The starting design was a 123-residue nanobody with this sequence: QVQLQESGGGLVQAGSSLRLACAATGSDVLPPYMGWYRQAPGKQRGMVAIINVFGSTNYADSVKGRFTISRDNAKNTVYLQMNSLKPEDTATYYCHAQDNLYRRGELVKYDYWGQGTQVTVSS

It sat against a Streptomyces transcriptional regulator with an XRE-family HTH domain, represented by this sequence: MKMRAARRTARLTQQQLADRIECEVKSISRWENGYRAPDLNDLIRIADALGVPLADLVRDPAAGAGDPPAAGR

Backbone model:
């Protein structure tokens, strides 16, 4: 759900995102529609390709501003 | 294949303001990170400000409170509003974009640079 909004903001089609993270476009569709959850490695690749902190993909964005992209928990 | 075109540089007196613009062309996709770097003679190129497509920003300490980066995703253009300019801000300012993608299972980062625009602040 949050992933679709981030992808659309970056102006990527599902196919373009799939190409950039080397996955099948069906995986993007299933993740965005809620049929399947991405695993941690998938989320990392998505975050890298979209240029967002991983936390912003998995949580509400209330506190994510200013954190370095490499910061984990 | 992103191409970056800077504008807005010039010679100004200390205390003045300037607004730099950088338009990105050659791709329909927005680069995840865009920003401004600067290099004064005899110094290394350093980060000034970065912004992602979602509006999150990061600034060098030396410019916090004086400079504001903003991004117009519809025009694929990034701006640097520079207020309260000091002679120490004199430098060539470069627009930068970073694009990230996976190739053969590895993250590859592509960096794109503009030609630079001169900002000179006189006392």
């Amino acid at each position: 759900m949050k992933m679709r909004a981030a992808r659309r903001t970056a102006r990527l089609t599902q196919q373009q995102l799939a190409d950039r993270i080397e996955c099948e476009v069906k995986s993007i569709s299933r993740w965005e529609n809620g049929y399947r959850a991405p695993d941690l490695n998938d989320l990392i690749r998505i975050a890298d390709a979209l240029g967002v902190p991983l936390a912003d993909l998995v949580r509400d964005p209330a506190a994510g501003a200013g954190d370095p992209p490499a910061a984990g928990r | 294949q992103v191409q970056l075109q800077e504008s807005g540089g010039g010679l100004v007196q200390a205390g003045s303001s300037l607004r730099l613009a950088c338009a990105a062309t050659g791709s329909d996709v927005l680069p995840p990170y865009m920003g401004w770097y600067r290099q004064a003679p005899g110094k290394q190129r350093g980060m000034v400000a970065i912004i992602n497509v979602f509006g999150s920003t990061n600034y060098a300490d030396s410019v916090k409170g004086r400079f504001t980066i903003s991004r117009d995703n519809a025009k694929n253009t990034v701006y640097l509003q520079m207020n309260s300019l000091k002679p120490e801000d004199t430098a060539t300012y470069y627009c930068h974009a970073q694009d990230n993608l996976y190739r053969r299972g590895e993250l590859v980062k592509y960096d794109y640079w503009g030609q630079g625009t001169q900002v000179t602040v006189s006392s």

The binder's CDR1 lay on target R11, L12, L50 and G51, and CDR2 set F54 against target A6, T9 and V52. In CDR3, D99 formed a salt bridge with target R20, while Y102 rested among target I21, E22, R45 and D48, hydrogen-bonding to D48 and, backbone to backbone, to R20. All structures were predicted, and every effect came from comparing computed interfaces rather than from measurement. Each step mutated the working design, meaning the best design up to that point.

With D to Y at position 28, L to D at position 101 and Y to K at position 102, the modelled complex seemed far more loosely bound. No reliable pose emerged. Binder D28 had only grazed target R11, whereas L101 had lain against target R20 and Y102 had been well surrounded, so placing charges at those CDR3 sites was the likelier problem.

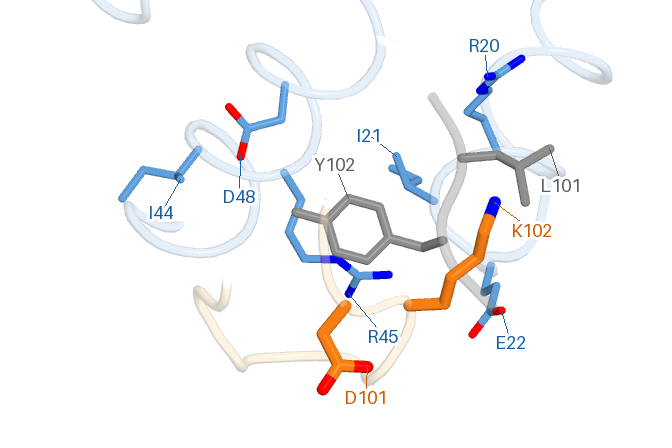
Y to K at position 102 and L to D at position 101 near target R20, E22, R45 and D48, with old side chains gray, new ones orange and target residues blue. Only one of the repeated predictions is pictured each time, with dashes for its possible hydrogen bonds; the text goes by what most predictions agree on, which may be fewer bonds.

The predicted consequence of Y to F at positions 33 and 102 was a loss of binding, and the starting design stayed. Binder Y33 had hydrogen-bonded to the backbone of target G51, and Y102 to target D48. Phenylalanine keeps the ring but lacks the hydroxyl, suggesting that at least one bond mattered, though the variant could not be placed with confidence.

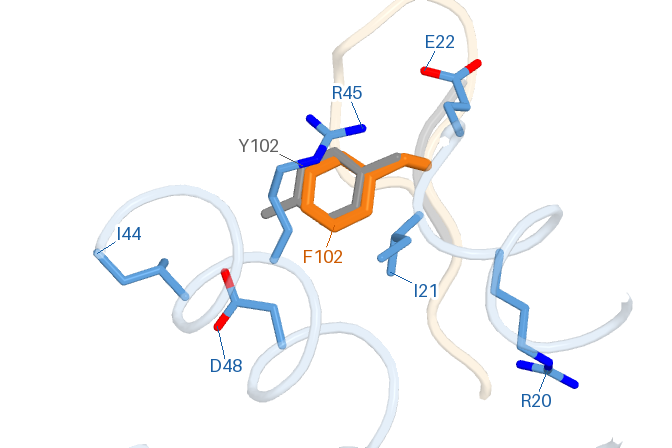
Y to F at position 102 beside target I21, E22, R45 and D48.

The variant with Y to Q at position 102 and L to H at position 107 was predicted to be a far weaker binder. Its pose was uncertain. Glutamine probably could not reproduce the ring's broad packing, and histidine put a more polar group where leucine had leaned on target D48.

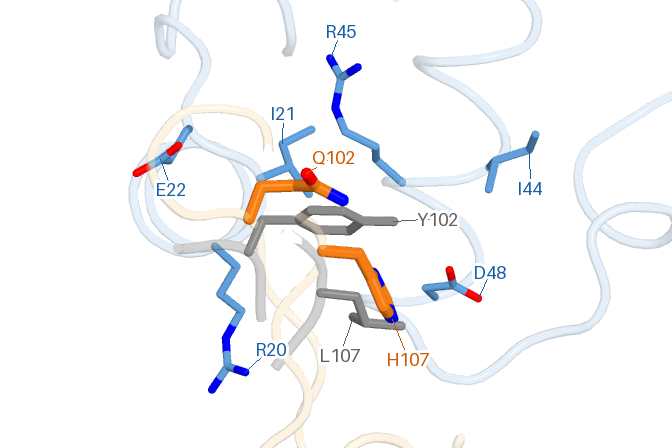
Y to Q at position 102 and L to H at position 107 near target E22, R45 and D48.

Carrying N to A at position 100 and R to G at position 104, the binder outperformed the working design in predicted binding and replaced it. A100 gave up a hydrogen bond to the backbone of target D48 but kept its own backbone bond to target R20. G104 likewise kept the backbone bond to target E22. Both old side chains appeared dispensable, but the contacts did not explain the gain.

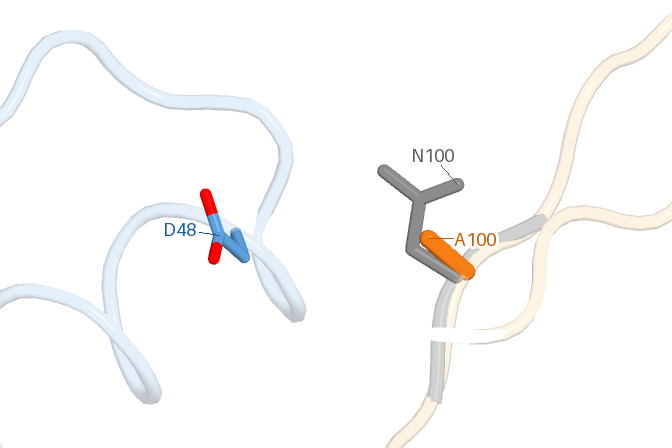
N to A at position 100 beside target D48.

With V to T at position 29, L to F at position 30 and L to M at position 101, the binder was predicted to rank above the working design, and all three were carried forward. T29 still lay on target L12, and M101 on target R20. F30 kept leucine's contact with target R11 and added packing and a backbone-to-backbone hydrogen bond with target A10, while framework N76 gained a bond to R11. Binder F54 exchanged target T9 for D56. Closer seating of CDR1 plausibly helped, though no mutation was isolated.

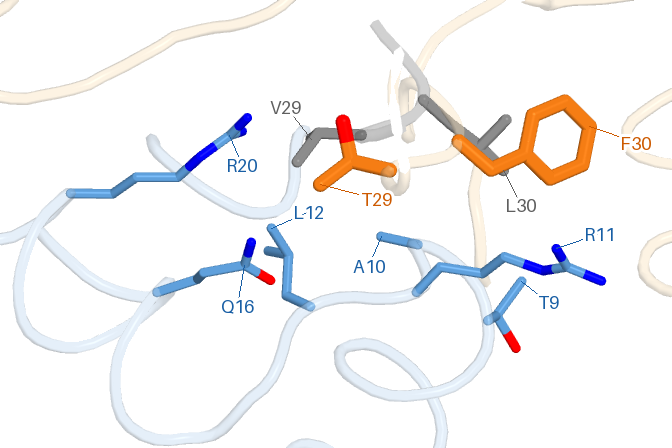
V to T at position 29 and L to F at position 30 against target A10, R11 and L12.

After A to R at position 100, L to P at position 107 and V to I at position 108, the computed complex seemed more loosely bound, and the step was dropped. R100 reached target D48, which alanine had only brushed, but P107 lost leucine's contact there. Position 108 had no lasting contact either way. Proline may also have constrained the loop.

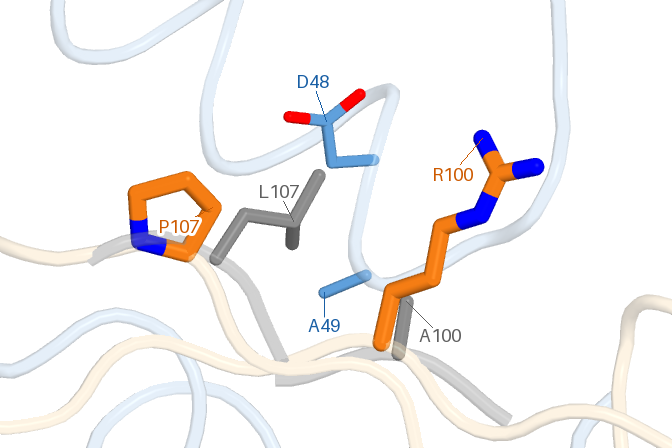
A to R at position 100 and L to P at position 107 near target D48 and A49.

For D to E at position 99 with L to F at position 107, the expected consequence was a large loss of binding. No dependable pose was found. Glutamate keeps the charge but is longer, which may have misaligned the salt bridge to target R20; alternatively, phenylalanine may have crowded target D48.

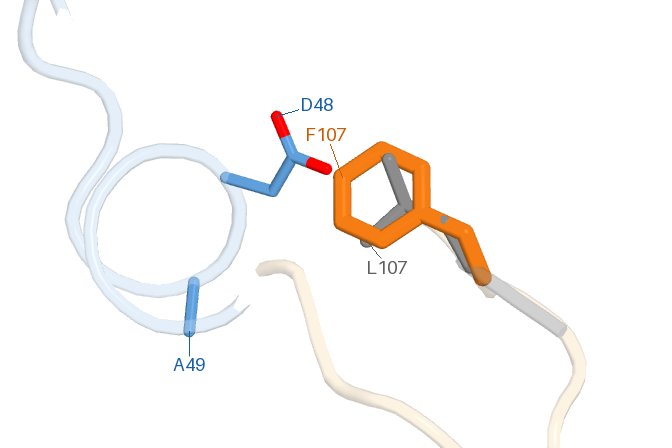
L to F at position 107 beside target D48 and A49.

A variant with D to S at position 28, F to Y at position 54 and D to Q at position 99 was modelled as a much weaker binder. Its placement was unresolved. F54 had occupied a largely nonpolar patch among target K2, A6, V52, D56 and L57, where a hydroxyl might have fitted poorly. Glutamine also removed the charge facing target R20, while binder D28 had little contact to lose.

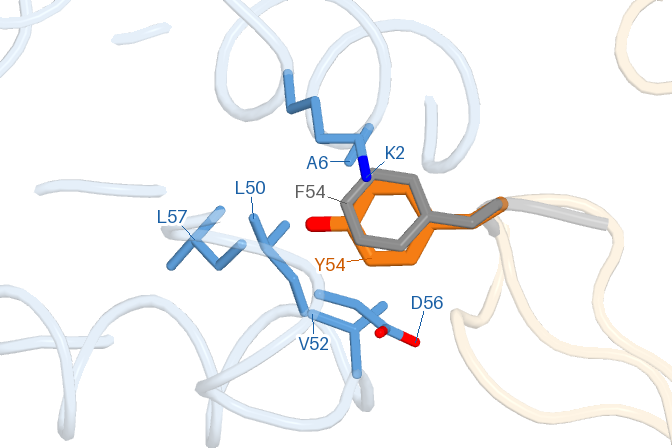
F to Y at position 54, laid onto the earlier design's pose, among target K2, A6, V52, D56 and L57.

The binder carrying D to S at position 99 and A to R at position 100 underperformed the working design in predicted binding. S99 lost the salt bridge to target R20, and R100 only skimmed the target, apparently offering little in return. CDR1 also lost its packing on target L12 and its backbone bond to target A10.

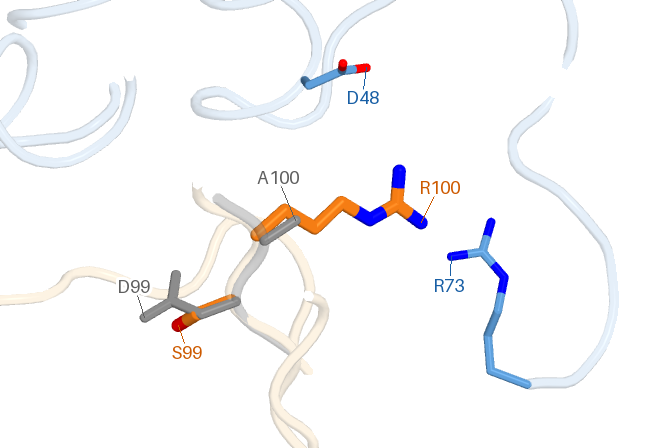
A to R at position 100 and D to S at position 99 with target D48 and R73, the old binder laid onto the new pose.

With P to A at position 32, N to Y at position 52 and F to S at position 54, the binder was expected to rank alongside the working design, which was retained. A32 largely let go of target L50, while Y52 added target P53 to the existing V52 contact. S54 gave up much of the ring's packing but hydrogen-bonded to target D56, as did binder S56. Gains and losses seemed to cancel.

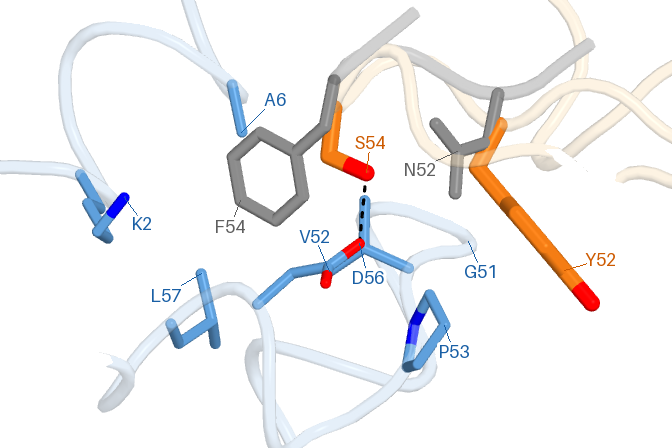
F to S at position 54 and N to Y at position 52 near target V52, P53 and D56.

With S to Y at position 56, D to S at position 99 and M to Y at position 101, the predicted complex seemed less tightly bound. Y56 lay on target P53 and hydrogen-bonded to target D56, and Y101 stayed on target R20, but S99 lost the salt bridge. The pose shifted: binder D28 paired with R20 instead, and CDR1 lost contacts with target A10 and L12. The new interactions apparently did not compensate.

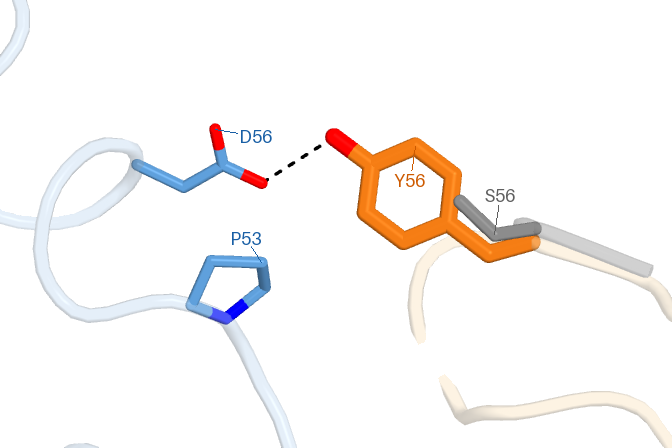
S to Y at position 56 beside target P53 and D56, the old binder laid onto the new pose.

The computed consequence of Y to A at position 33 and G to R at position 104 was a gain in binding, and both entered the working design. Y33 by then only grazed target G51, and alanine made no lasting contact. The restored R104 bonded to target E22 through its backbone, just as glycine had. Positive charge near that glutamate might have helped, but the contacts left the gain unexplained.

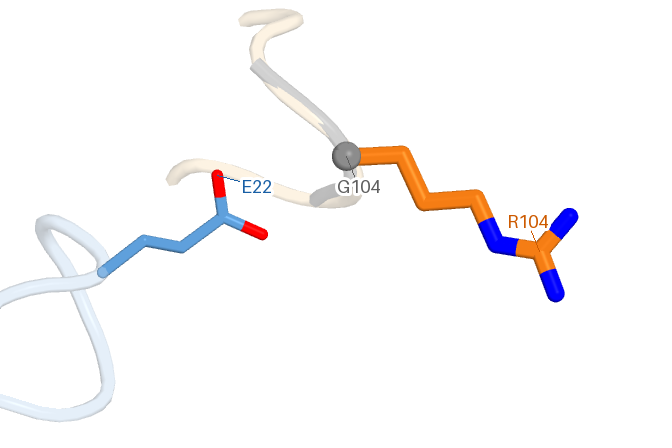
G to R at position 104 beside target E22.

The variant with F to M at position 30, P to Y at position 32 and N to S at position 52 was predicted to bind far more weakly and was set aside. M30 kept target R11 but lost both packing and the backbone bond at target A10, and the shorter S52 left target V52. Y32 touched target G51 as well as L50, yet replacing a rigid proline with a bulky ring may have reshaped CDR1.

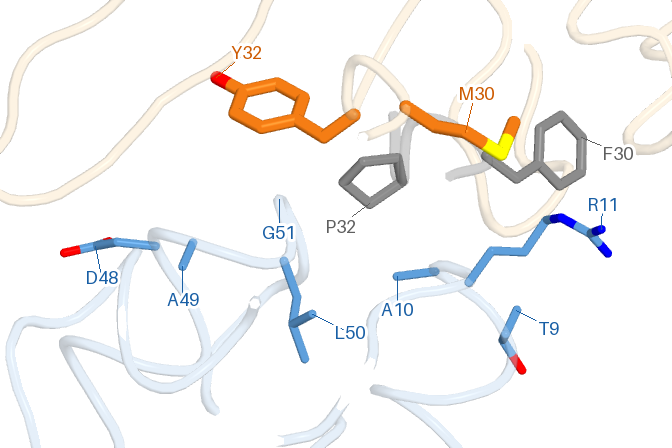
P to Y at position 32 and F to M at position 30 near target A10, R11, L50 and G51.

Carrying T to L at position 29 and R to N at position 104, the binder fell short of the working design in modelled binding. N104 preserved the backbone bond to target E22. L29 reached target R20 as well as L12, but binder F30 lost its hold on target A10 and R11, suggesting that the larger neighbour had displaced it.

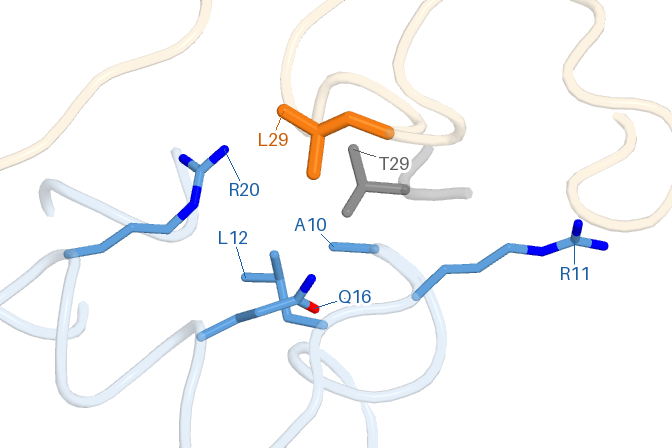
T to L at position 29 near target A10, R11, L12 and R20.

With Y to S at position 102 and G to I at position 105, the binder was predicted to rank far below the working design. No trustworthy pose remained. Serine was probably too small to fill the space among target I21, E22, R45 and D48, and branched isoleucine may have strained the backbone that had bonded to E22.

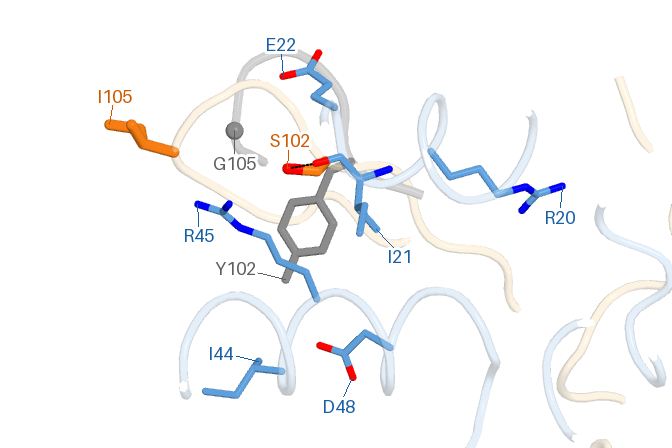
Y to S at position 102 and G to I at position 105 near target I21, E22, R45 and D48.

After D to V at position 99, G to K at position 105 and L to S at position 107, the modelled complex seemed much more loosely bound. K105 kept the backbone bond to target E22, S107 hydrogen-bonded to target D48, and binder K109 gained a salt bridge there. However, uncharged V99 scarcely reached target R20 and binder F30 lost packing on target A10, which probably outweighed those additions.

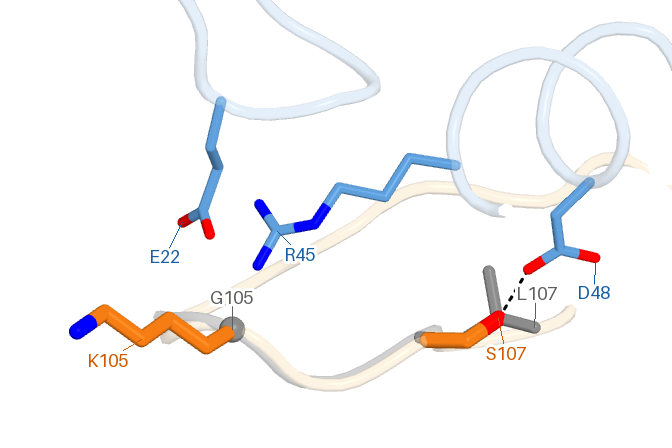
G to K at position 105 and L to S at position 107 beside target E22, R45 and D48.

The best design overall came from the twelfth step and was predicted to bind far better than the start. It carried V to T at position 29, L to F at position 30, Y to A at position 33, N to A at position 100 and L to M at position 101: QVQLQESGGGLVQAGSSLRLACAATGSDTFPPAMGWYRQAPGKQRGMVAIINVFGSTNYADSVKGRFTISRDNAKNTVYLQMNSLKPEDTATYYCHAQDAMYRRGELVKYDYWGQGTQVTVSS

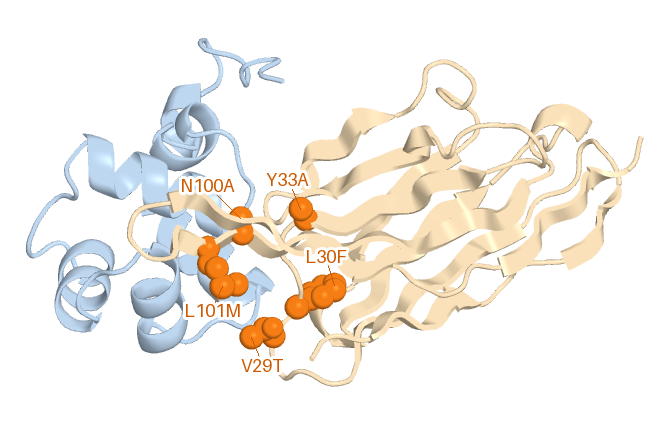
The whole final complex, with the target pale blue, the binder pale orange and side chains that differ from the start as orange spheres.

The predictions favored a CDR3 with a short acidic side chain at 99 facing target R20, tyrosine at 102 to pack and hydrogen-bond around target D48, and leucine at 107 alongside it. Every step that altered one of these fared worse, although always with other mutations present. Alanine sufficed at binder position 100, methionine suited 101, and R104 and G105 held target E22 through their backbones.

In CDR1, the predictions favored a compact residue at 29 on target L12 and phenylalanine at 30 against target A10 and R11, with no need for a ring at 33. Binder F54 covered the patch around target A6, V52 and L57, though a combination with a serine bonding to target D56 did about as well. They disfavored combinations that removed the aspartate at 99, replaced the tyrosine at 102 or drew CDR1 away from target A10, even when new contacts formed elsewhere.